Researcher: The site takes in the target's very first residue, a methionine, alongside strands rich in aromatic side chains. The target is a cupin domain-containing protein from Paenibacillaceae, possibly just one domain, and the binder is an antibody Fv.

Target: MYLLFPFDPQILMEIFTIELGPGGSYCSSPHNEGVQEYITVVAGSFAIKLKGEEYALEEGQAIRFAGNISYCYMNPSDQAATIQVIMHYPDA

Starting design: VH: QVQLQESGPGLVKPSETLSLTCTVSGYEFDGDDLFGWIRQPPGKGLEWIGSINVNGLRLYNPSLKTRVTISVDTSKNQFSLKLSSVTAADTAVYYCARGEPLEADDDEHYRYGLDIWGQGTMVTVSS VL: QSALTQPPSASGSPGQSVTISCTGTSSGIIRYRYISWYQQHPGKAPKLMIYEDSHRPSGVPDRFSGSKSGNTASLTVSGLQAEDEADYYCSSQTPFFRQVFGGGTKLTVL

Here is the predicted structure of the unmutated complex.
């Protein structure tokens, strides 16, 4: 939904809050090599598809993965979902 | 074949809400397509306002986020912009644009440039 | 929050090459972004010339090329022609398709 903390060149992070409507999905292209992505489920149901494997998360659960692959966010439910995403960038 | 067309009032009074619609033709909305609003004050550069997809992803420029709402009506192939509490600083040409459609040959085709733009519509904020 | 810096103007004679730079105001940010370039003639909508740092959409001549090194992206226009006179904008595509535009460079063909 919106940027929570913009890119910080000292700590190499960006932080987002994202809402997915019922049955919603978003697929992302690979980010740069070395990017790490952390997702926490703030509210509702959420799933992520990584390399053909689907990982379901309940409220309060989290996942970390290397963001240099394609992936899809999914809300399989009929209720809105809210996630918080941390992008951590590699040092030069 | 895909075309975008902006519509809405060309004149808006200060403190009121600017309201624009982008009609998409030659293409039906699909969940991965990303649509954006961009504006350009006369003689100045481009400013991204926000983007949306039909699955509820909404992104707003932080400098505008308290005043911006973008919505979609899939039954009409339209998305809209509302910008509240306008001032003379909001006078600009407003464009809608689409990110290039995804190709599913492999996972690496979800990269976007704004490849299709509307013609733009001038909105003047004046009393 | 991060801005992209472009020179306000550039110029060249017909047949020459001109390079327009796009530098991130935050150190290192360009490294983590995909850069696009847009051409805009007066009174017209912008046209996508380069995406993903160096790729040309179908129909864009190969005399337009993009590159990126460190915190700077570059658009090079070779074989300069009169119709290349326009404003050029770089844009950063951040995660989740957020757009940041540079301030624009007016290219003049002498």
């Amino acid at each position: 939904m919106y940027l929570l903390f913009p890119f910080d060149p000292q700590i190499l992070m960006e932080i987002f809050t994202i809402e997915l409507g019922p049955g919603g999905s978003y697929c992302s292209s690979p980010h740069n090599e070395g990017v790490q992505e952390y997702i926490t489920v703030v509210a509702g149901s959420f799933a992520i598809k990584l390399k053909g494997e689907e990982y379901a998360l309940e409220e309060g659960q989290a996942i970390r993965f290397a963001g240099n692959i394609s992936y899809c966010y999914m809300n399989p439910s009929d209720q809105a979902a809210t996630i918080q995403v941390i992008m951590h960038y590699p040092d030069a | 074949q895909v075309q975008l067309q902006e519509s809405g009032p060309g004149l808006v009074k200060p403190s009121e809400t600017l309201s624009l619609t982008c009609t998409v033709s030659g293409y039906e909305f699909d969940g991965d397509d990303l649509f954006g609003w961009i504006r350009q004050p006369p003689g100045k550069g481009l400013e991204w306002i926000g983007s949306i997809n039909v699955n509820g992803l909404r992104l707003y420029n932080p400098s505008l986020k308290t005043r911006v709402t973008i919505s979609v009506d899939t039954s009409k192939n339209q998305f809209s912009l509302k910008l509240s509490s306008v001032t003379a600083a909001d006078t600009a040409v407003y464009y809608c644009a689409r990110g290039e459609p995804l190709e599913a040959d492999d996972d690496e085709h979800y990269r976007y440039g704004l490849d299709i733009w509307g013609q733009g519509t001038m909105v003047t904020v004046s009393s | 929050q991060s801005a992209l810096t472009q020179p306000p103007s550039a110029s060249g004679s017909p047949g020459q090459s001109v390079t327009i730079s796009c530098t991130g105001t935050s150190s290192g940010i360009i490294r983590y972004r995909y850069i696009s370039w847009y051409q805009q003639h007066p009174g017209k909508a912008p046209k996508l010339m380069i995406y993903e740092d160096s790729h040309r959409p179908s129909g864009v001549p190969d005399r337009f090329s993009g590159s990126k090194s460190g915190n700077t992206a570059s658009l090079t226009v070779s074989g300069l022609q009169a119709e290349d006179e326009a404003d050029y904008y770089c844009s950063s595509q951040t995660p989740f398709f957020r757009q940041v535009f540079g301030g624009g460079t007016k290219l003049t063909v002498l």

Modeller: Every structure and outcome here is a computed prediction, with no measured affinity behind it. Numbering is sequential along each chain, and binder residues are marked heavy or light.

Researcher: Heavy Asn55, in CDR-H2, touches target Gly24 and hydrogen-bonds to Ser25. Briefly, Asn55Phe and binding?

Modeller: No predicted effect, so the starting design remains the template. The ring rests against both residues, perhaps compensating for the lost hydrogen bond.

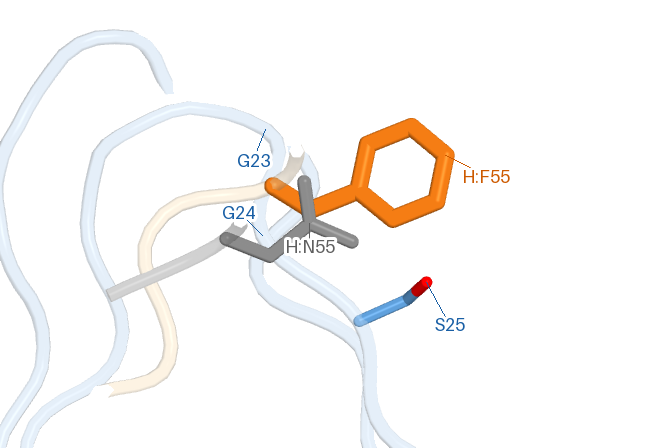
Heavy Asn55Phe near target Gly24 and Ser25, with the old side chain gray, the new one orange and the target blue. Here and below, any dashes link polar atoms that lie close in one sampled model; the text follows the consensus of the predictions, so the two can differ.

Researcher: Heavy Leu59 contacts target Met1. Light Tyr32, in CDR-L1, lies against target Phe7, Tyr89 and Pro90, hydrogen-bonding to the last one's backbone. Is the heavy Leu59Ser, light Tyr32Ile variant a stronger binder?

Modeller: Yes, predicted to be much stronger, and it becomes the template. Light Ile32 keeps target Phe7 and Tyr89, while heavy Ser59 only grazes Met1. Heavy Asn53 and Arg58 gain hydrogen bonds to the target backbone, and heavy Leu57 reaches Ile18. Smaller side chains may let the loops settle closer, but neither substitution can take the credit alone.

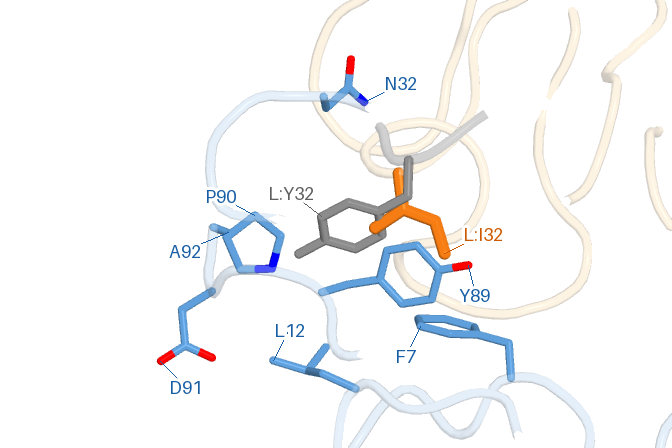
Light Tyr32Ile with target Phe7, Tyr89 and Pro90.

Researcher: Light Phe96, in CDR-L3, sits among target Met1, Phe16, Ile18, Tyr26, Tyr73 and Val85, with a backbone hydrogen bond to Tyr26. What is the expected outcome of Phe96Gly?

Modeller: Probably greatly diminished binding, so the template stays. The complex can no longer be placed reliably. Glycine presumably leaves that hydrophobic pocket empty and loosens the loop.

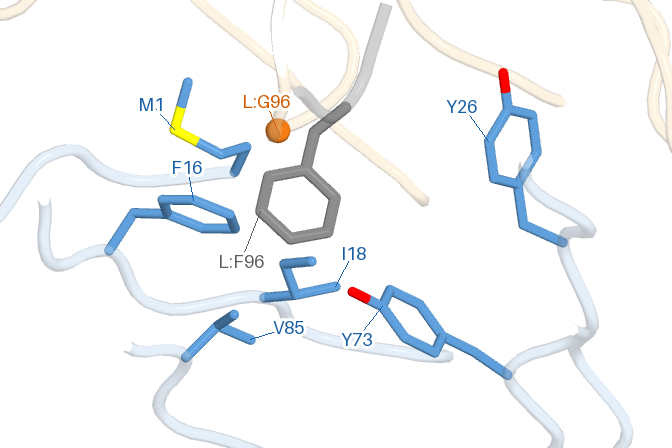
Light Phe96Gly with target Phe16, Ile18, Tyr26 and Tyr73.

Researcher: Heavy Asn55 now just brushes target Gly23, Gly24 and Ser25. Rate Asn55Ser as positive, negative or null for affinity.

Modeller: Null, by prediction, and it is not kept. Serine hydrogen-bonds to target Ser25, while heavy Leu57 loses Met1. With Asn, Phe and Ser faring alike, this position seems permissive.

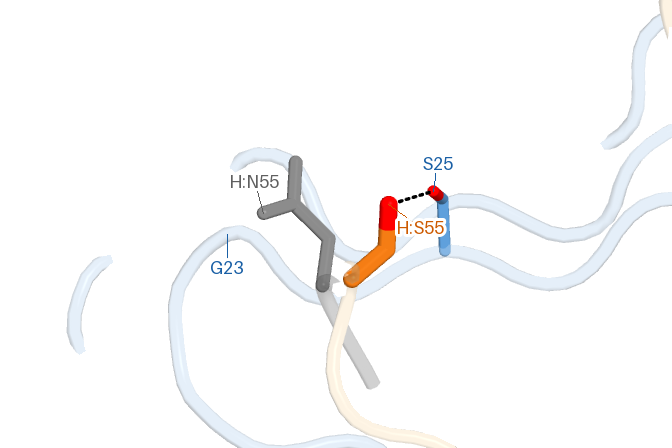
Heavy Asn55Ser beside target Gly23 and Ser25.

Researcher: Light Tyr34 skims target Pro30, His31 and Asn32, and light Phe96 fills its pocket. Good or bad for binding: Tyr34Met with Phe96Tyr?

Modeller: Very bad in the model, and both are dropped. Light Met34 hardly reaches target Pro30. Light Tyr96 keeps the pocket contacts and adds hydrogen bonds to target Glu37 and Tyr73, but light Ile29 and Ile32 lose Phe7. Burying a hydroxyl may cost more than those bonds repay, though either substitution could be responsible.

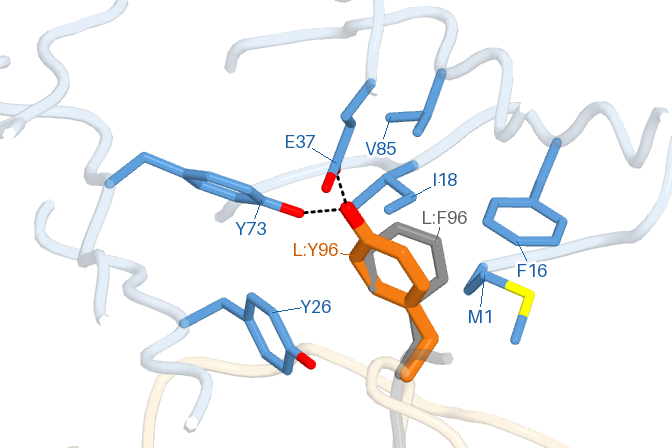
Light Phe96Tyr with target Tyr26, Glu37 and Tyr73.

Researcher: Light Arg33 forms a salt bridge with target Glu14 and a hydrogen bond to Tyr89. Is Arg33Phe a gain or a loss?

Modeller: Seemingly a clear gain in predicted binding, making this the template. The ring nestles against target Phe7 and Tyr89, and light Ser26 picks up Pro9. Covering those aromatics is probably worth more than a salt bridge, whose charges pay to shed water.

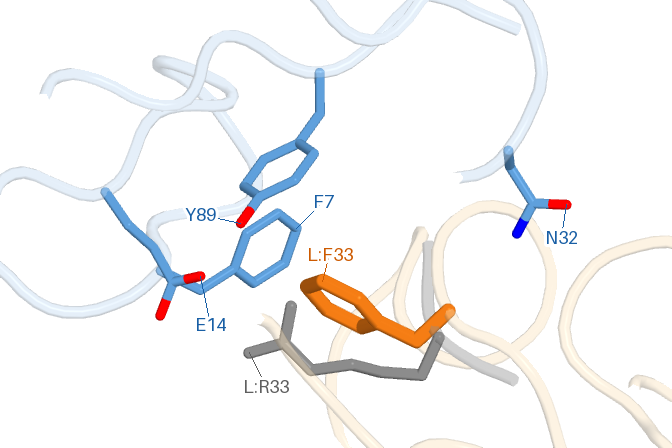
Light Arg33Phe with target Phe7, Glu14 and Tyr89.

Researcher: Heavy Arg58 shares a backbone-to-backbone hydrogen bond with target Met1, and light Phe96 still occupies the pocket. Briefly, heavy Arg58Thr plus light Phe96Ala?

Modeller: The pair severely impairs predicted binding and is set aside. Heavy Thr58 keeps its bond. Light Ala96 retains the backbone bond to target Tyr26, but its methyl group meets only Met1 and Phe16. The vacated pocket is the likely cause, as with glycine.

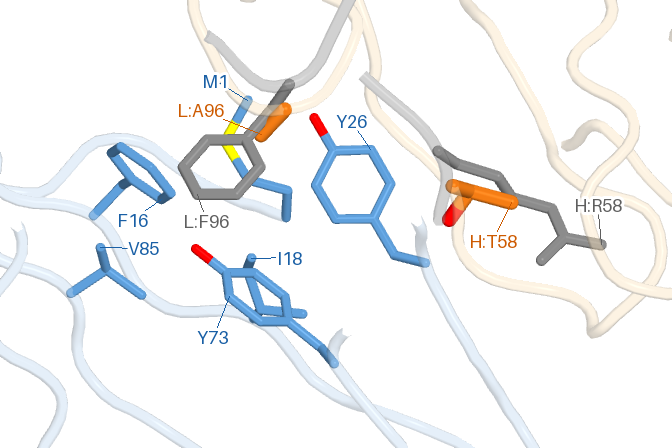
Light Phe96Ala and heavy Arg58Thr, with target Met1, Phe16 and Tyr26.

Researcher: Light Tyr34 now leans on target His31 and Asn32, hydrogen-bonding to the latter. Is the Tyr34Lys variant a stronger binder?

Modeller: No, it is expected to bind about as well, so tyrosine stays. Lysine also hydrogen-bonds to target Asn32, suggesting that a long donor can stand in for the ring.

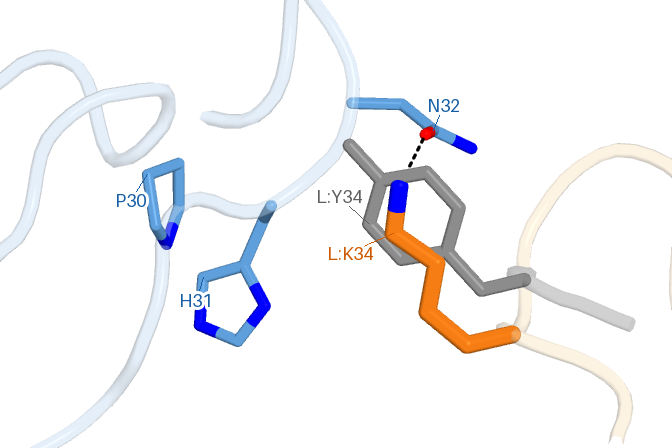
Light Tyr34Lys beside target Pro30, His31 and Asn32.

Researcher: What is the expected outcome of heavy Arg58Thr alone, at that backbone link to target Met1?

Modeller: Probably improved binding, and it joins the template. The same bond persists, so the contacts don't explain the gain. Threonine suits extended backbones and might steady this stretch. The result also points to light Phe96Ala as the cause of the earlier pair's loss.

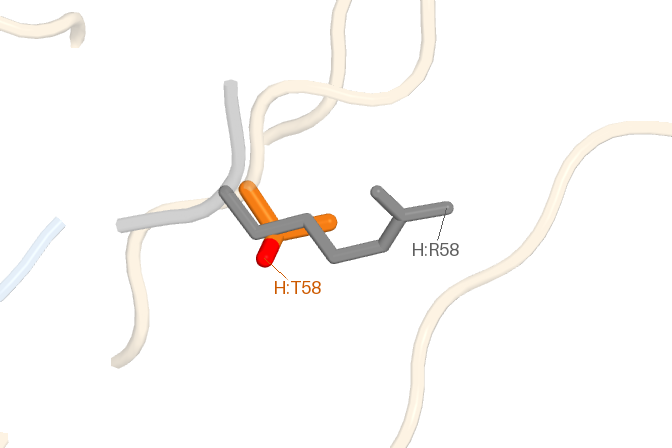
Heavy Arg58Thr, with no target residue close enough to be drawn.

Researcher: Light Ile29 touches target Phe7. Rate Ile29Trp as positive, negative or null.

Modeller: Strongly negative, the prediction says, so isoleucine remains. Tryptophan still meets target Phe7, leaving the loss unexplained by contacts. Its bulk may distort CDR-L1.

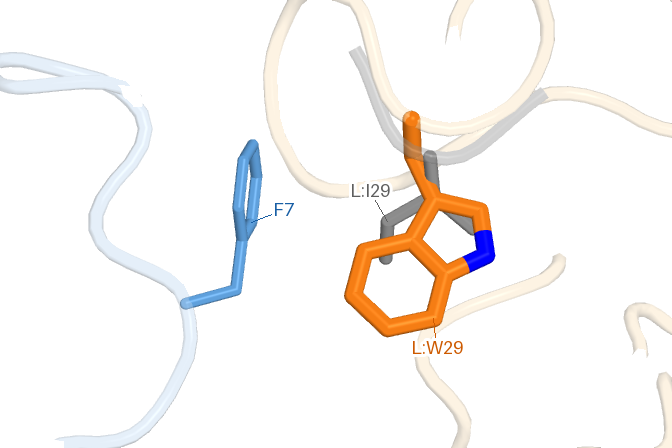
Light Ile29Trp against target Phe7.

Researcher: Light Arg31 hydrogen-bonds to the backbone of target Pro90 and lies along Asp91 and Ala92. Light Tyr34 holds target Asn32. Good or bad: Arg31Leu with Tyr34Lys?

Modeller: Very bad for computed binding, and the template stands. Light Leu31 gives up the target's tail, showing just a backbone bond to Asn32, and light Lys34 makes only glancing contact. Lysine was tolerated on the previous template, so suspicion falls on losing arginine's reach and charge, though Arg31Leu is not isolated.

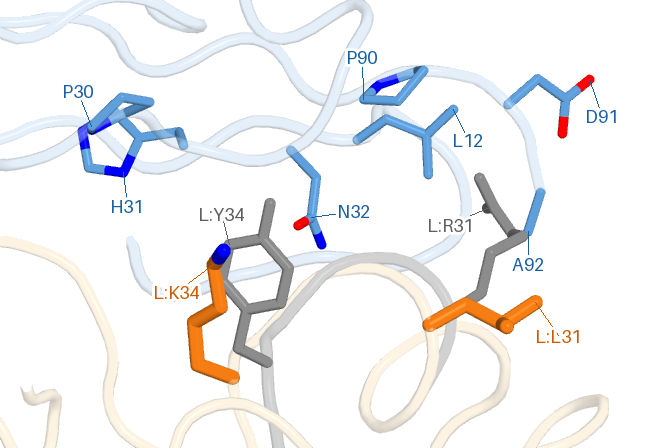
Light Arg31Leu and Tyr34Lys with target Asn32, Pro90, Asp91 and Ala92.

Researcher: Light Phe33 covers target Phe7 and Tyr89, and light Phe97 touches target Tyr26. Are Phe33Leu and Phe97Leu together a gain or a loss?

Modeller: Seemingly a large loss in the model, and neither is adopted. Light Leu97 still reaches target Tyr26, but light Leu33 makes no lasting contact, and its neighbours' hold on target Asn32 loosens. Leucine may be too short at position 33, although both substitutions could contribute.

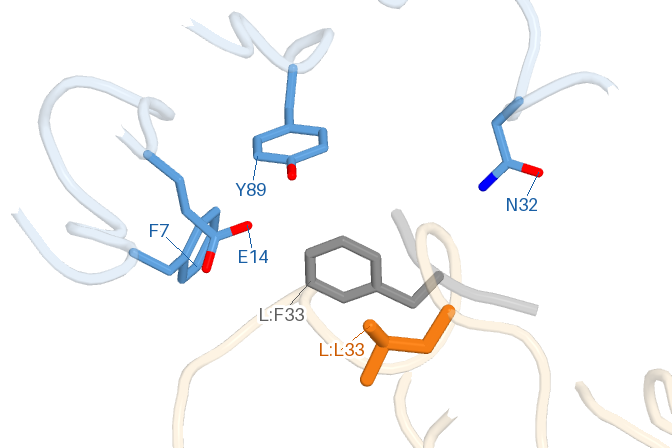
Light Phe33Leu with target Phe7 and Tyr89.

Researcher: Light Ile32 meets target Phe7 and Tyr89, and both it and light Tyr34 hydrogen-bond to target Asn32. Briefly, Ile32Tyr plus Tyr34Asp?

Modeller: They sharply impair predicted binding, leaving the template unchanged. Light Tyr32 regains target Pro90 but drops the backbone bond to Asn32. Light Asp34 has no stable partner, and light Pro95 loses target His31 and Met87. The loops may sit differently, and the blame can't be divided from this pair alone.

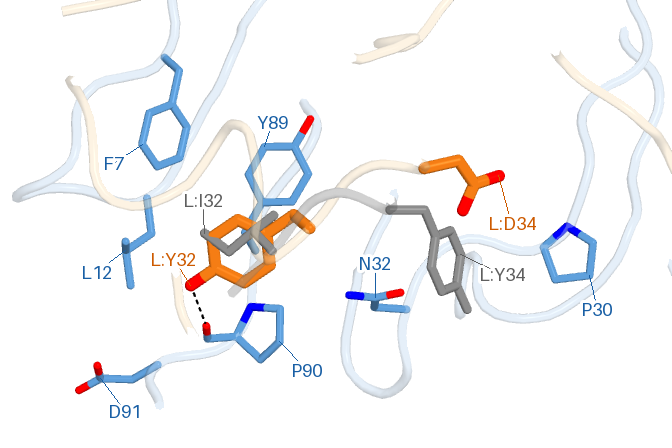
Light Ile32Tyr and Tyr34Asp with target Phe7, Asn32, Tyr89 and Pro90.

Researcher: Is the variant with only light Tyr34Asp, at that contact with target Asn32, a stronger binder?

Modeller: No, it is predicted to be weaker, and it is not kept. Aspartate scarcely reaches target Asn32, probably being too short and unable to donate a hydrogen bond. The loss is smaller than the pair's, implying that Ile32Tyr adds its own cost.

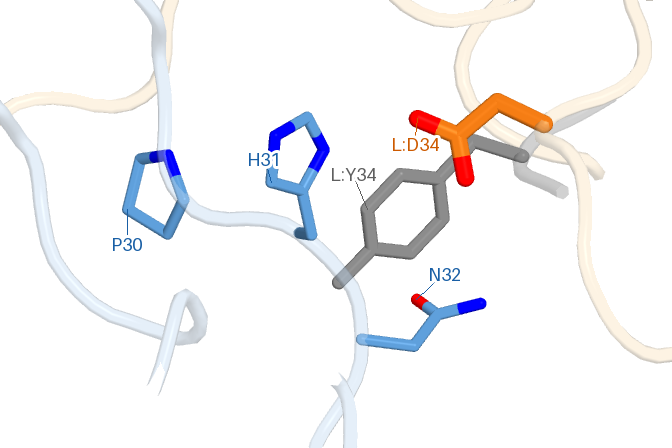
Light Tyr34Asp near target Pro30, His31 and Asn32.

Researcher: Heavy Asn55 hydrogen-bonds to target Ser25, and light Phe96 is in its pocket. What is expected of heavy Asn55Leu with light Phe96Gly?

Modeller: Probably greatly diminished binding, so both are discarded. No dependable arrangement emerges. Phe96Gly did this alone, so little can be inferred about the leucine.

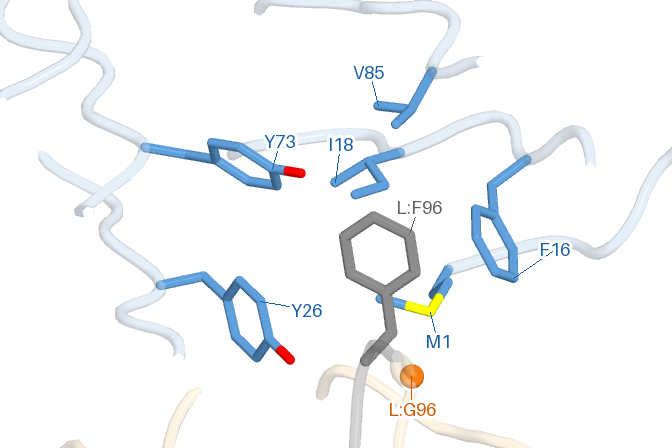
Light Phe96Gly with target Met1, Phe16, Tyr26 and Val85.

Researcher: Which design is best overall?

Modeller: The one carrying heavy Arg58Thr and Leu59Ser with light Tyr32Ile and Arg33Phe. Its interface is confidently modelled, and it is predicted to bind far better than the start.

Final design: VH: QVQLQESGPGLVKPSETLSLTCTVSGYEFDGDDLFGWIRQPPGKGLEWIGSINVNGLTSYNPSLKTRVTISVDTSKNQFSLKLSSVTAADTAVYYCARGEPLEADDDEHYRYGLDIWGQGTMVTVSS VL: QSALTQPPSASGSPGQSVTISCTGTSSGIIRIFYISWYQQHPGKAPKLMIYEDSHRPSGVPDRFSGSKSGNTASLTVSGLQAEDEADYYCSSQTPFFRQVFGGGTKLTVL

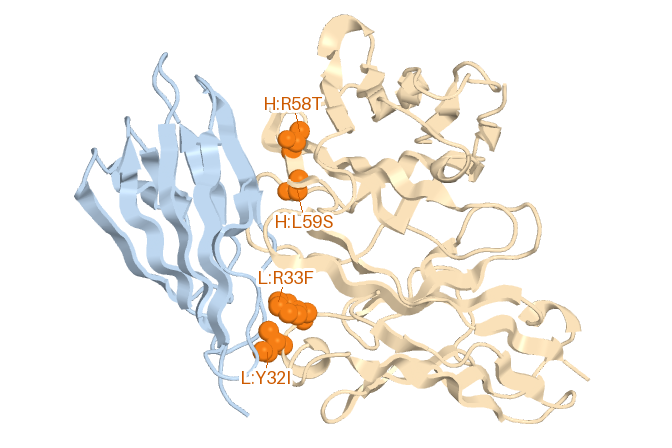
The whole final complex, with the target pale blue, the binder pale orange and the changed side chains as orange spheres.

Researcher: What does this target want from a binder?

Modeller: The predictions favor phenylalanine at light 96, filling the pocket around target Phe16, Ile18 and Tyr26. They favor covering target Phe7 and Tyr89 with isoleucines at light 29 and 32 and phenylalanine at light 33. Light 34 suits a long hydrogen-bond donor facing target Asn32, and light 31 probably needs arginine for the target's tail. Near target Met1, threonine is preferred at heavy 58, with serine at heavy 59 supported only as part of a pair. Heavy 55 is forgiving.

They argue against small residues at light 96, tryptophan at light 29, aspartate at light 34 and probably tyrosine at light 32. Extra hydrogen bonds alone are a poor guide here, and a well-fitted hydrophobic side chain can outweigh a salt bridge.